# A nanobody against a Devosiaceae response regulator

The target is a response regulator from Devosiaceae, possibly a single domain of it.

Target sequence: MTKPNIFEGRRILVIEDDYWIMMDMINELQERGAEIVGPFPTVQKAVEMLEEGPDPDGAILDINVQGLRSYAVADVLKEKKIPFLFATGYDKSEVPAAYEDVPVFQKPVTATQIASVLIGG

Starting nanobody, numbered sequentially along the chain: QVQLVESGGGLAKPGGSLRLSCVATGTSIFIFSTGWYRQAPGKDRELVAEIFGLNVTRYADSVKGRFTISRDDAKNAVYLQMSDLKSEDTAVYYCNIWAASLSDYSSGAEEYWGQGTRVTVSS

In silico complex, binder last:
Amino acid sequence: MTKPNIFEGRRILVIEDDYWIMMDMINELQERGAEIVGPFPTVQKAVEMLEEGPDPDGAILDINVQGLRSYAVADVLKEKKIPFLFATGYDKSEVPAAYEDVPVFQKPVTATQIASVLIGG
Amino acid sequence: QVQLVESGGGLAKPGGSLRLSCVATGTSIFIFSTGWYRQAPGKDRELVAEIFGLNVTRYADSVKGRFTISRDDAKNAVYLQMSDLKSEDTAVYYCNIWAASLSDYSSGAEEYWGQGTRVTVSS
Repeated sequence: MTKPNIFEGRRILVIEDDYWIMMDMINELQERGAEIVGPFPTVQKAVEMLEEGPDPDGAILDINVQGLRSYAVADVLKEKKIPFLFATGYDKSEVPAAYEDVPVFQKPVTATQIASVLIGG
Repeated sequence: QVQLVESGGGLAKPGGSLRLSCVATGTSIFIFSTGWYRQAPGKDRELVAEIFGLNVTRYADSVKGRFTISRDDAKNAVYLQMSDLKSEDTAVYYCNIWAASLSDYSSGAEEYWGQGTRVTVSS
């Protein structure tokens, strides 16, 4: 199982607009030592935070937020070389080719899945 | 249904202070982010100050060091403490909240705006 403090010292950006899903994820991350950046309920608010800094150590993006695809945030994260994953109910075949190298997990996303991407395995 | 009630605006002298309040009424809510925007006559609405999630704050350059935003989740309230007021701070100030209802029917965040409170700074 995942170490109890596997995210210690990590600032993790979360984009999620559903309260219950967001709280479950945040609680799991914080119990394992993470500092949460956000949560952000819109793509625009997350982009604005990334422009202001400081950069997070990793990010978890709901692929759809407020009916919009979170690709604008993904583009900024790629440019800054910040590791991230998508959380969704969609399979990987629905993700544009530009993001084929980005892990996509169906919700609910586990701490093990998050650690495999954000901690480097 | 969530409604925002703003108060605390009015007349101030240059160098003076005002405290704006915005209280959200309605069902039990969770505030994802909240902020104050302002609109001067003939200008576009602009961000003044904002709080995201736990502790991320953002201020317009023109108000940094003079204005402080805060929130009180027990009261579903957000405040803007304005100090060292200047004539260019004259505007209608609007409260903005992204919040979710904690009812059985909805858990997604929605955006709400107040009706505005006027601040006038003149000698």

All structures and binding outcomes here were predicted by computer, and none was measured experimentally.

## 1. Ser33 and Ser107

The predicted effect of glutamate in place of Ser33 and asparagine in place of Ser107 was severely detrimental, leaving no reliable pose. In CDR1, Ser33 had rested against target Lys45. In CDR3, Ser107 had hydrogen-bonded to target Asp18, paired backbones with Tyr19 and touched Trp20. Either change could have been responsible, and the starting design remained the template.

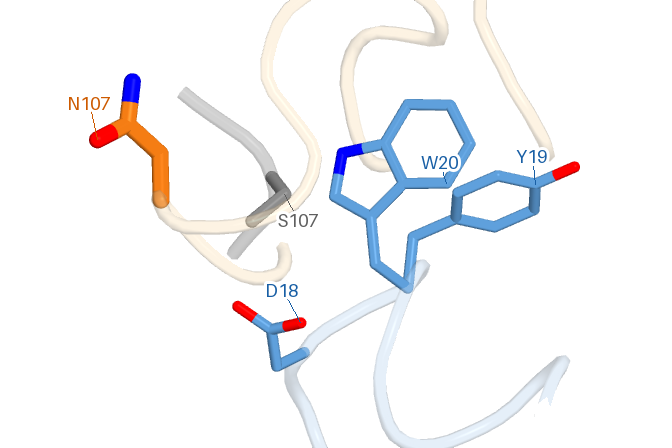
Asparagine (orange) in place of Ser107 (gray), overlaid on the template's pose near target Asp18, Tyr19 and Trp20 (blue). In every panel, a dashed line is a polar contact in that particular model; the description keeps to bonds found in a majority of the models.

## 2. Gly108

According to the prediction, arginine in place of Gly108 made the binder better at holding the target. The CDR3 glycine had only grazed target Asp17 and Asp18, whereas arginine formed a salt bridge with Asp17. A positive charge beside this acidic loop probably explained the gain. This variant became the template.

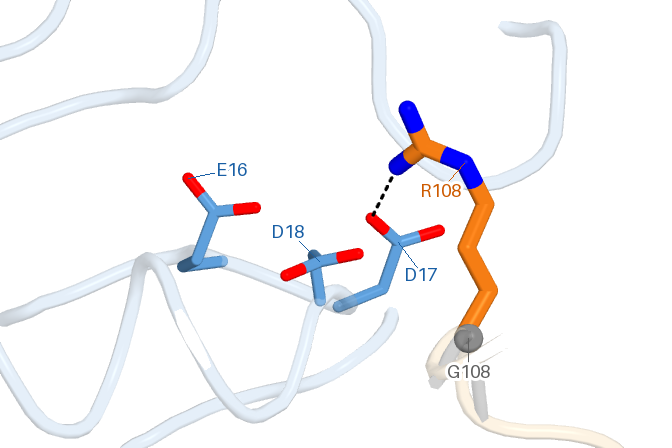
Arginine in place of Gly108, with target Glu16, Asp17 and Asp18.

## 3. Ala109

Leucine in place of Ala109 lowered predicted affinity. It kept the CDR3 backbone's hydrogen bonds to target Asp17 and Gln66 and added packing on Met22 and Pro41. However, binder Phe30 lost target Met22, while binder Phe32 left Asp17 and Tyr19 and picked up Pro39. The larger side chain may have crowded these rings aside, and the change was dropped.

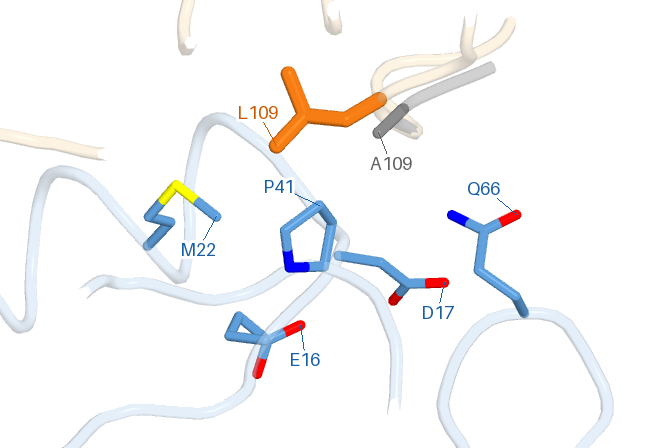
Leucine in place of Ala109, with target Asp17, Met22, Pro41 and Gln66.

## 4. Glu50

Glutamine in place of Glu50 greatly destabilized the modelled complex, and no credible pose emerged. This CDR2 glutamate had formed a salt bridge with target Lys45, despite lying near the like charge of Glu48. Glutamine is similar in size but neutral, so the bridge apparently outweighed any repulsion. Glu50 stayed.

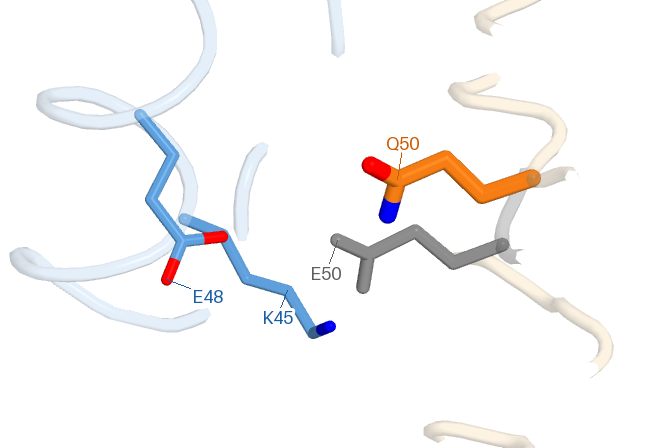
Glutamine in place of Glu50, with target Lys45 and Glu48.

## 5. Gly53 and Ala109

Introducing isoleucine in place of Gly53 and glutamine in place of Ala109 sharply lowered predicted affinity, with no dependable pose. Gly53 in CDR2 had brushed target Gly38 and Pro39, and Ala109 had bonded through its backbone to Asp17 and Gln66. Added bulk at either site might have obstructed a close approach. Neither change was kept.

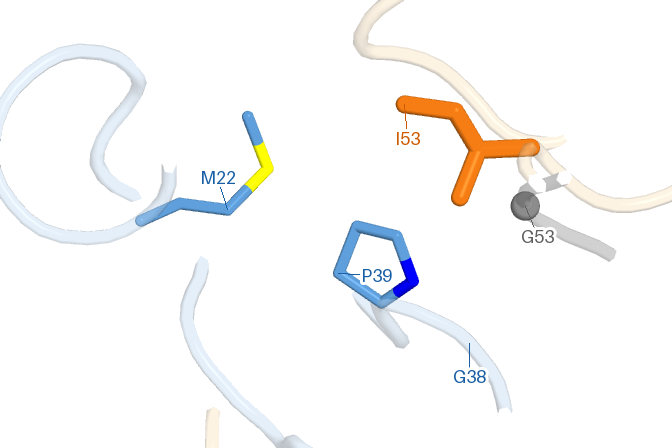
Isoleucine in place of Gly53, overlaid on the template's pose near target Met22, Gly38 and Pro39.

## 6. Phe32 and Ser107

With leucine in place of Phe32 and threonine in place of Ser107, binding was expected to weaken greatly, and the pose became uncertain. Phe32 in CDR1 had nestled among target Asp17, Asp18, Tyr19, Met22 and Pro41. Leucine lacks its broad ring, while threonine adds a methyl group beside the hydroxyl that had bonded to target Asp18. The two effects could not be separated, and the template stood.

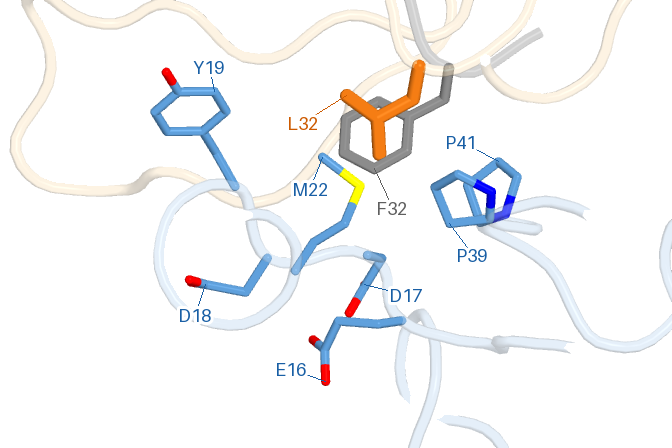
Leucine in place of Phe32, with target Asp17, Tyr19, Met22 and Pro41.

## 7. Phe30 and Phe32

The computed effect of histidine in place of Phe30 and alanine in place of Phe32 was detrimental. Both CDR1 rings had covered target Tyr19 and Met22. In a shifted pose, their replacements lay by Gly38 and Pro39, with histidine hydrogen-bonding to the Gly38 backbone. Binder Leu54 lost its own backbone bond to that glycine. The new contacts apparently did not compensate, and the variant was set aside.

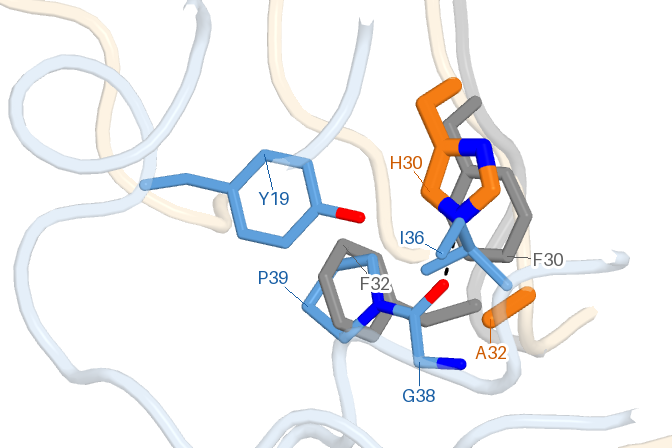
Histidine in place of Phe30 and alanine in place of Phe32, with the template overlaid on the new pose near target Tyr19, Gly38 and Pro39.

## 8. Ala100

According to the prediction, valine in place of Ala100 left the binder about as good at holding the target. Valine turned a glancing CDR3 contact with target Tyr19 into real packing, perhaps adding little because other binder residues already covered that ring. The template kept alanine.

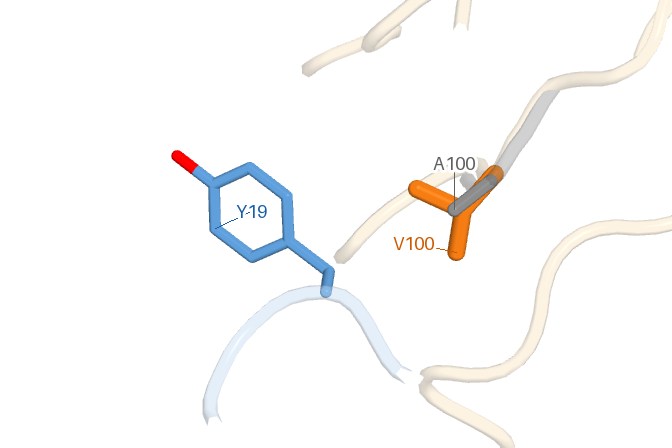
Valine in place of Ala100, with target Tyr19.

## 9. Phe32

Alanine in place of Phe32, on its own, drastically lowered predicted affinity and left no trustworthy pose. A methyl group presumably could not fill the space among target Asp17, Tyr19, Met22 and Pro41, so Phe32 was retained. The loss was milder in variant 7, possibly because His30 supported another pose.

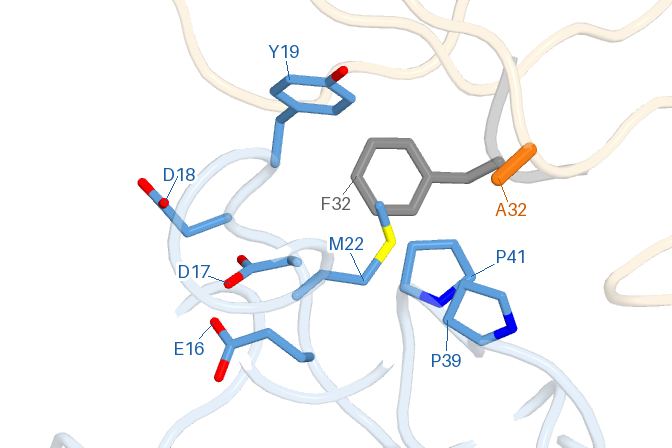
Alanine in place of Phe32, overlaid on the template's pose near target Asp17, Tyr19, Met22 and Pro41.

## 10. Phe52 and Ala109

Glutamate in place of Phe52 with asparagine in place of Ala109 severely destabilized the predicted complex, which had no convincing pose. Phe52 in CDR2 had lain against target Phe40 and Lys45. Glutamate removed that ring and brought negative charge near target Glu48, but enlarging Ala109 could also have been costly. Both changes were discarded.

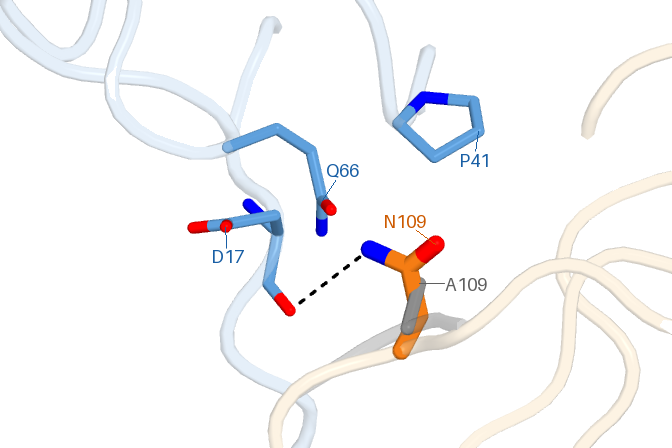
Asparagine in place of Ala109, with target Asp17, Pro41 and Gln66.

## 11. Arg58

Introducing lysine in place of Arg58 left predicted affinity about the same. The CDR2 arginine had formed salt bridges with Glu48 and Glu52 on a target helix, and lysine kept only the Glu52 link. A positive charge reaching Glu52 seemed sufficient, though the template retained arginine.

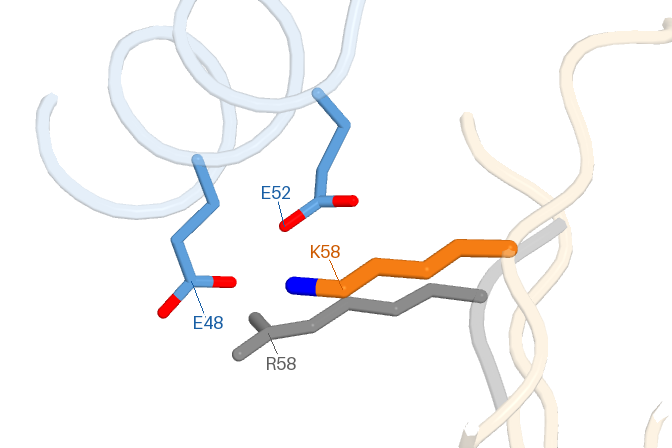
Lysine in place of Arg58, with target Glu48 and Glu52.

## 12. Phe32 and Ser107

When leucine was put in place of both Phe32 and Ser107, modelled binding weakened greatly and no pose was well supported. The variant lacked both the ring against target Tyr19 and Met22 and the hydroxyl facing Asp18. As in variant 6, neither loss was isolated, and the template stood.

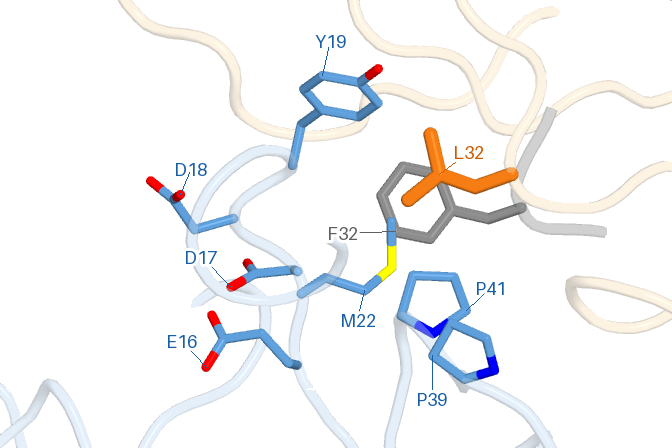
Leucine in place of Phe32, with target Asp18, Tyr19, Met22 and Pro41.

## 13. Trp98

The predicted effect of histidine in place of Trp98 was strongly detrimental, with no reliable pose. This CDR3 tryptophan had spanned target Pro41, Thr42, Lys45 and Gln66. Histidine's smaller, more polar ring probably could not cover the same surface, so Trp98 stayed.

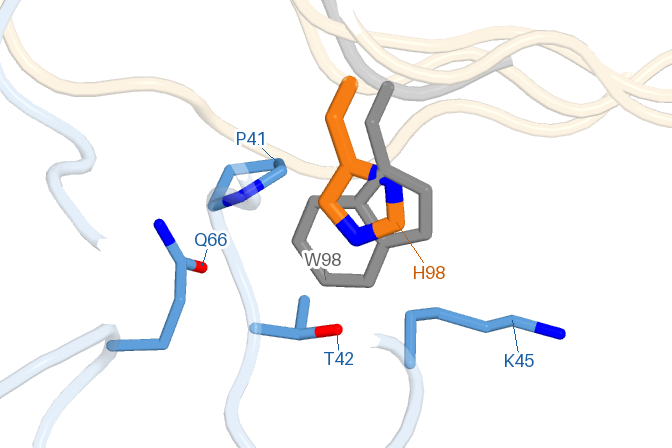
Histidine in place of Trp98, with target Pro41, Thr42, Lys45 and Gln66.

## 14. Trp98

According to the prediction, threonine in place of Trp98 made the binder far worse at holding the target, again without a credible pose. Threonine is shorter than histidine and has no ring. Together, the results suggested that the surface around target Thr42 and Gln66 needed a large side chain. The change was dropped.

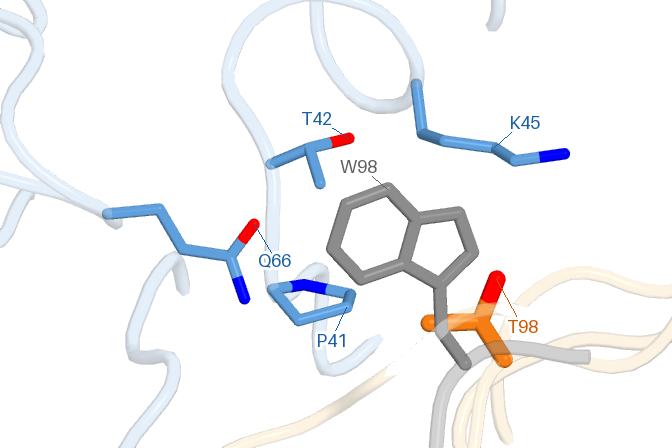
Threonine in place of Trp98, with target Pro41, Thr42, Lys45 and Gln66.

## 15. Phe52

Tyrosine in place of Phe52 kept computed affinity roughly unchanged. The ring still lay against target Phe40 and Lys45, and a hydrogen bond to Glu48 appeared. That bond may merely have replaced bonds to water. The template kept phenylalanine.

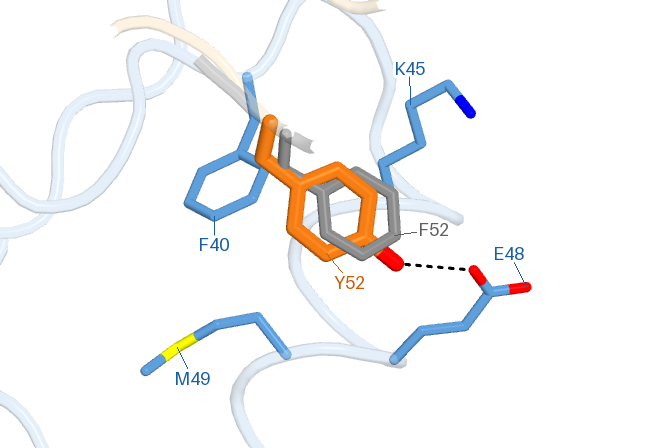
Tyrosine in place of Phe52, with target Phe40, Lys45 and Glu48.

## 16. Phe32 and Ser107

Aspartate in place of Phe32 with arginine in place of Ser107 greatly destabilized the modelled complex, leaving its pose undetermined. Aspartate replaced the ring with a negative charge near target Asp17 and Asp18, a likely mismatch. Arginine might have complemented Asp18 or been too bulky, but its effect was not isolated. Neither was kept.

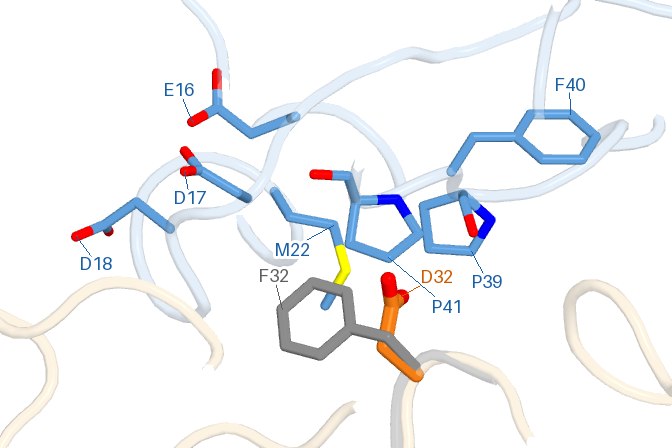
Aspartate in place of Phe32, overlaid on the template's pose near target Asp17, Asp18, Met22 and Pro41.

## 17. Ser33 and Val56

Introducing methionine in place of Ser33 and asparagine in place of Val56 raised predicted affinity. Serine had only skimmed target Pro41 and Lys45 in the template; methionine packed against both, while binder Trp98 withdrew from them. In CDR2, Asn56 gave up valine's contact with target Val37, and Leu54 gained one with target Pro39. Methionine's reach was a plausible cause, though neither change was tested alone. Both were carried forward.

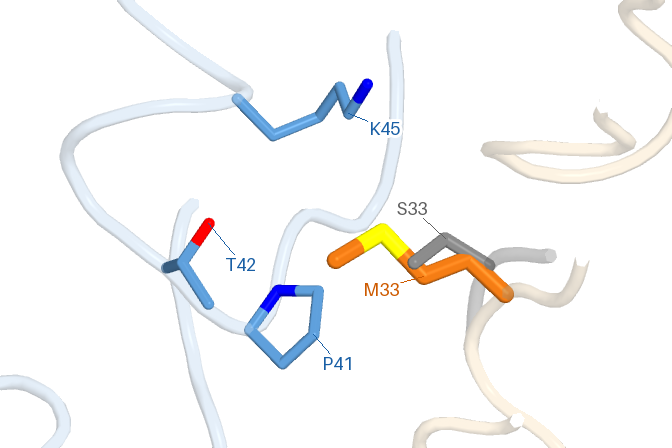
Methionine in place of Ser33, with target Pro41, Thr42 and Lys45.

## The final design

Variant 17 was the best overall, adding Met33, Asn56 and Arg108 to the starting nanobody. It was predicted to bind far better than the start, with moderate confidence in its interface.

Final sequence: QVQLVESGGGLAKPGGSLRLSCVATGTSIFIFMTGWYRQAPGKDRELVAEIFGLNNTRYADSVKGRFTISRDDAKNAVYLQMSDLKSEDTAVYYCNIWAASLSDYSSRAEEYWGQGTRVTVSS

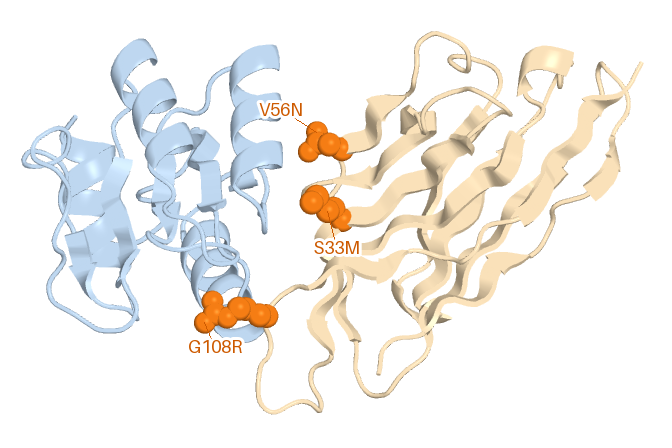
The final complex, with the target pale blue, the binder pale orange and side chains that differ from the start as orange spheres.

## What the predictions favored

The predictions favored large aromatic side chains at binder Phe32, against target Tyr19, Met22 and Pro41, and at Trp98, against Thr42 and Gln66. Binder position 52 accepted phenylalanine or tyrosine over target Phe40. Complementary charges were also favored: binder Glu50 opposite target Lys45, Arg108 opposite Asp17, and arginine or lysine at position 58 opposite Glu52. Methionine at binder position 33 appeared to suit target Pro41 and Lys45, though it was tested only with Asn56.

Backbone hydrogen bonds joined binder Leu54, Ser107 and Ala109 to target Gly38, Tyr19 and Asp17, respectively. Binder Phe30, Gly53 and Ser107 were changed only in pairs with other residues, so their individual requirements remained open. The clearest changes to avoid, by these predictions, were shrinking Phe32 or Trp98, neutralizing Glu50 and enlarging Ala109.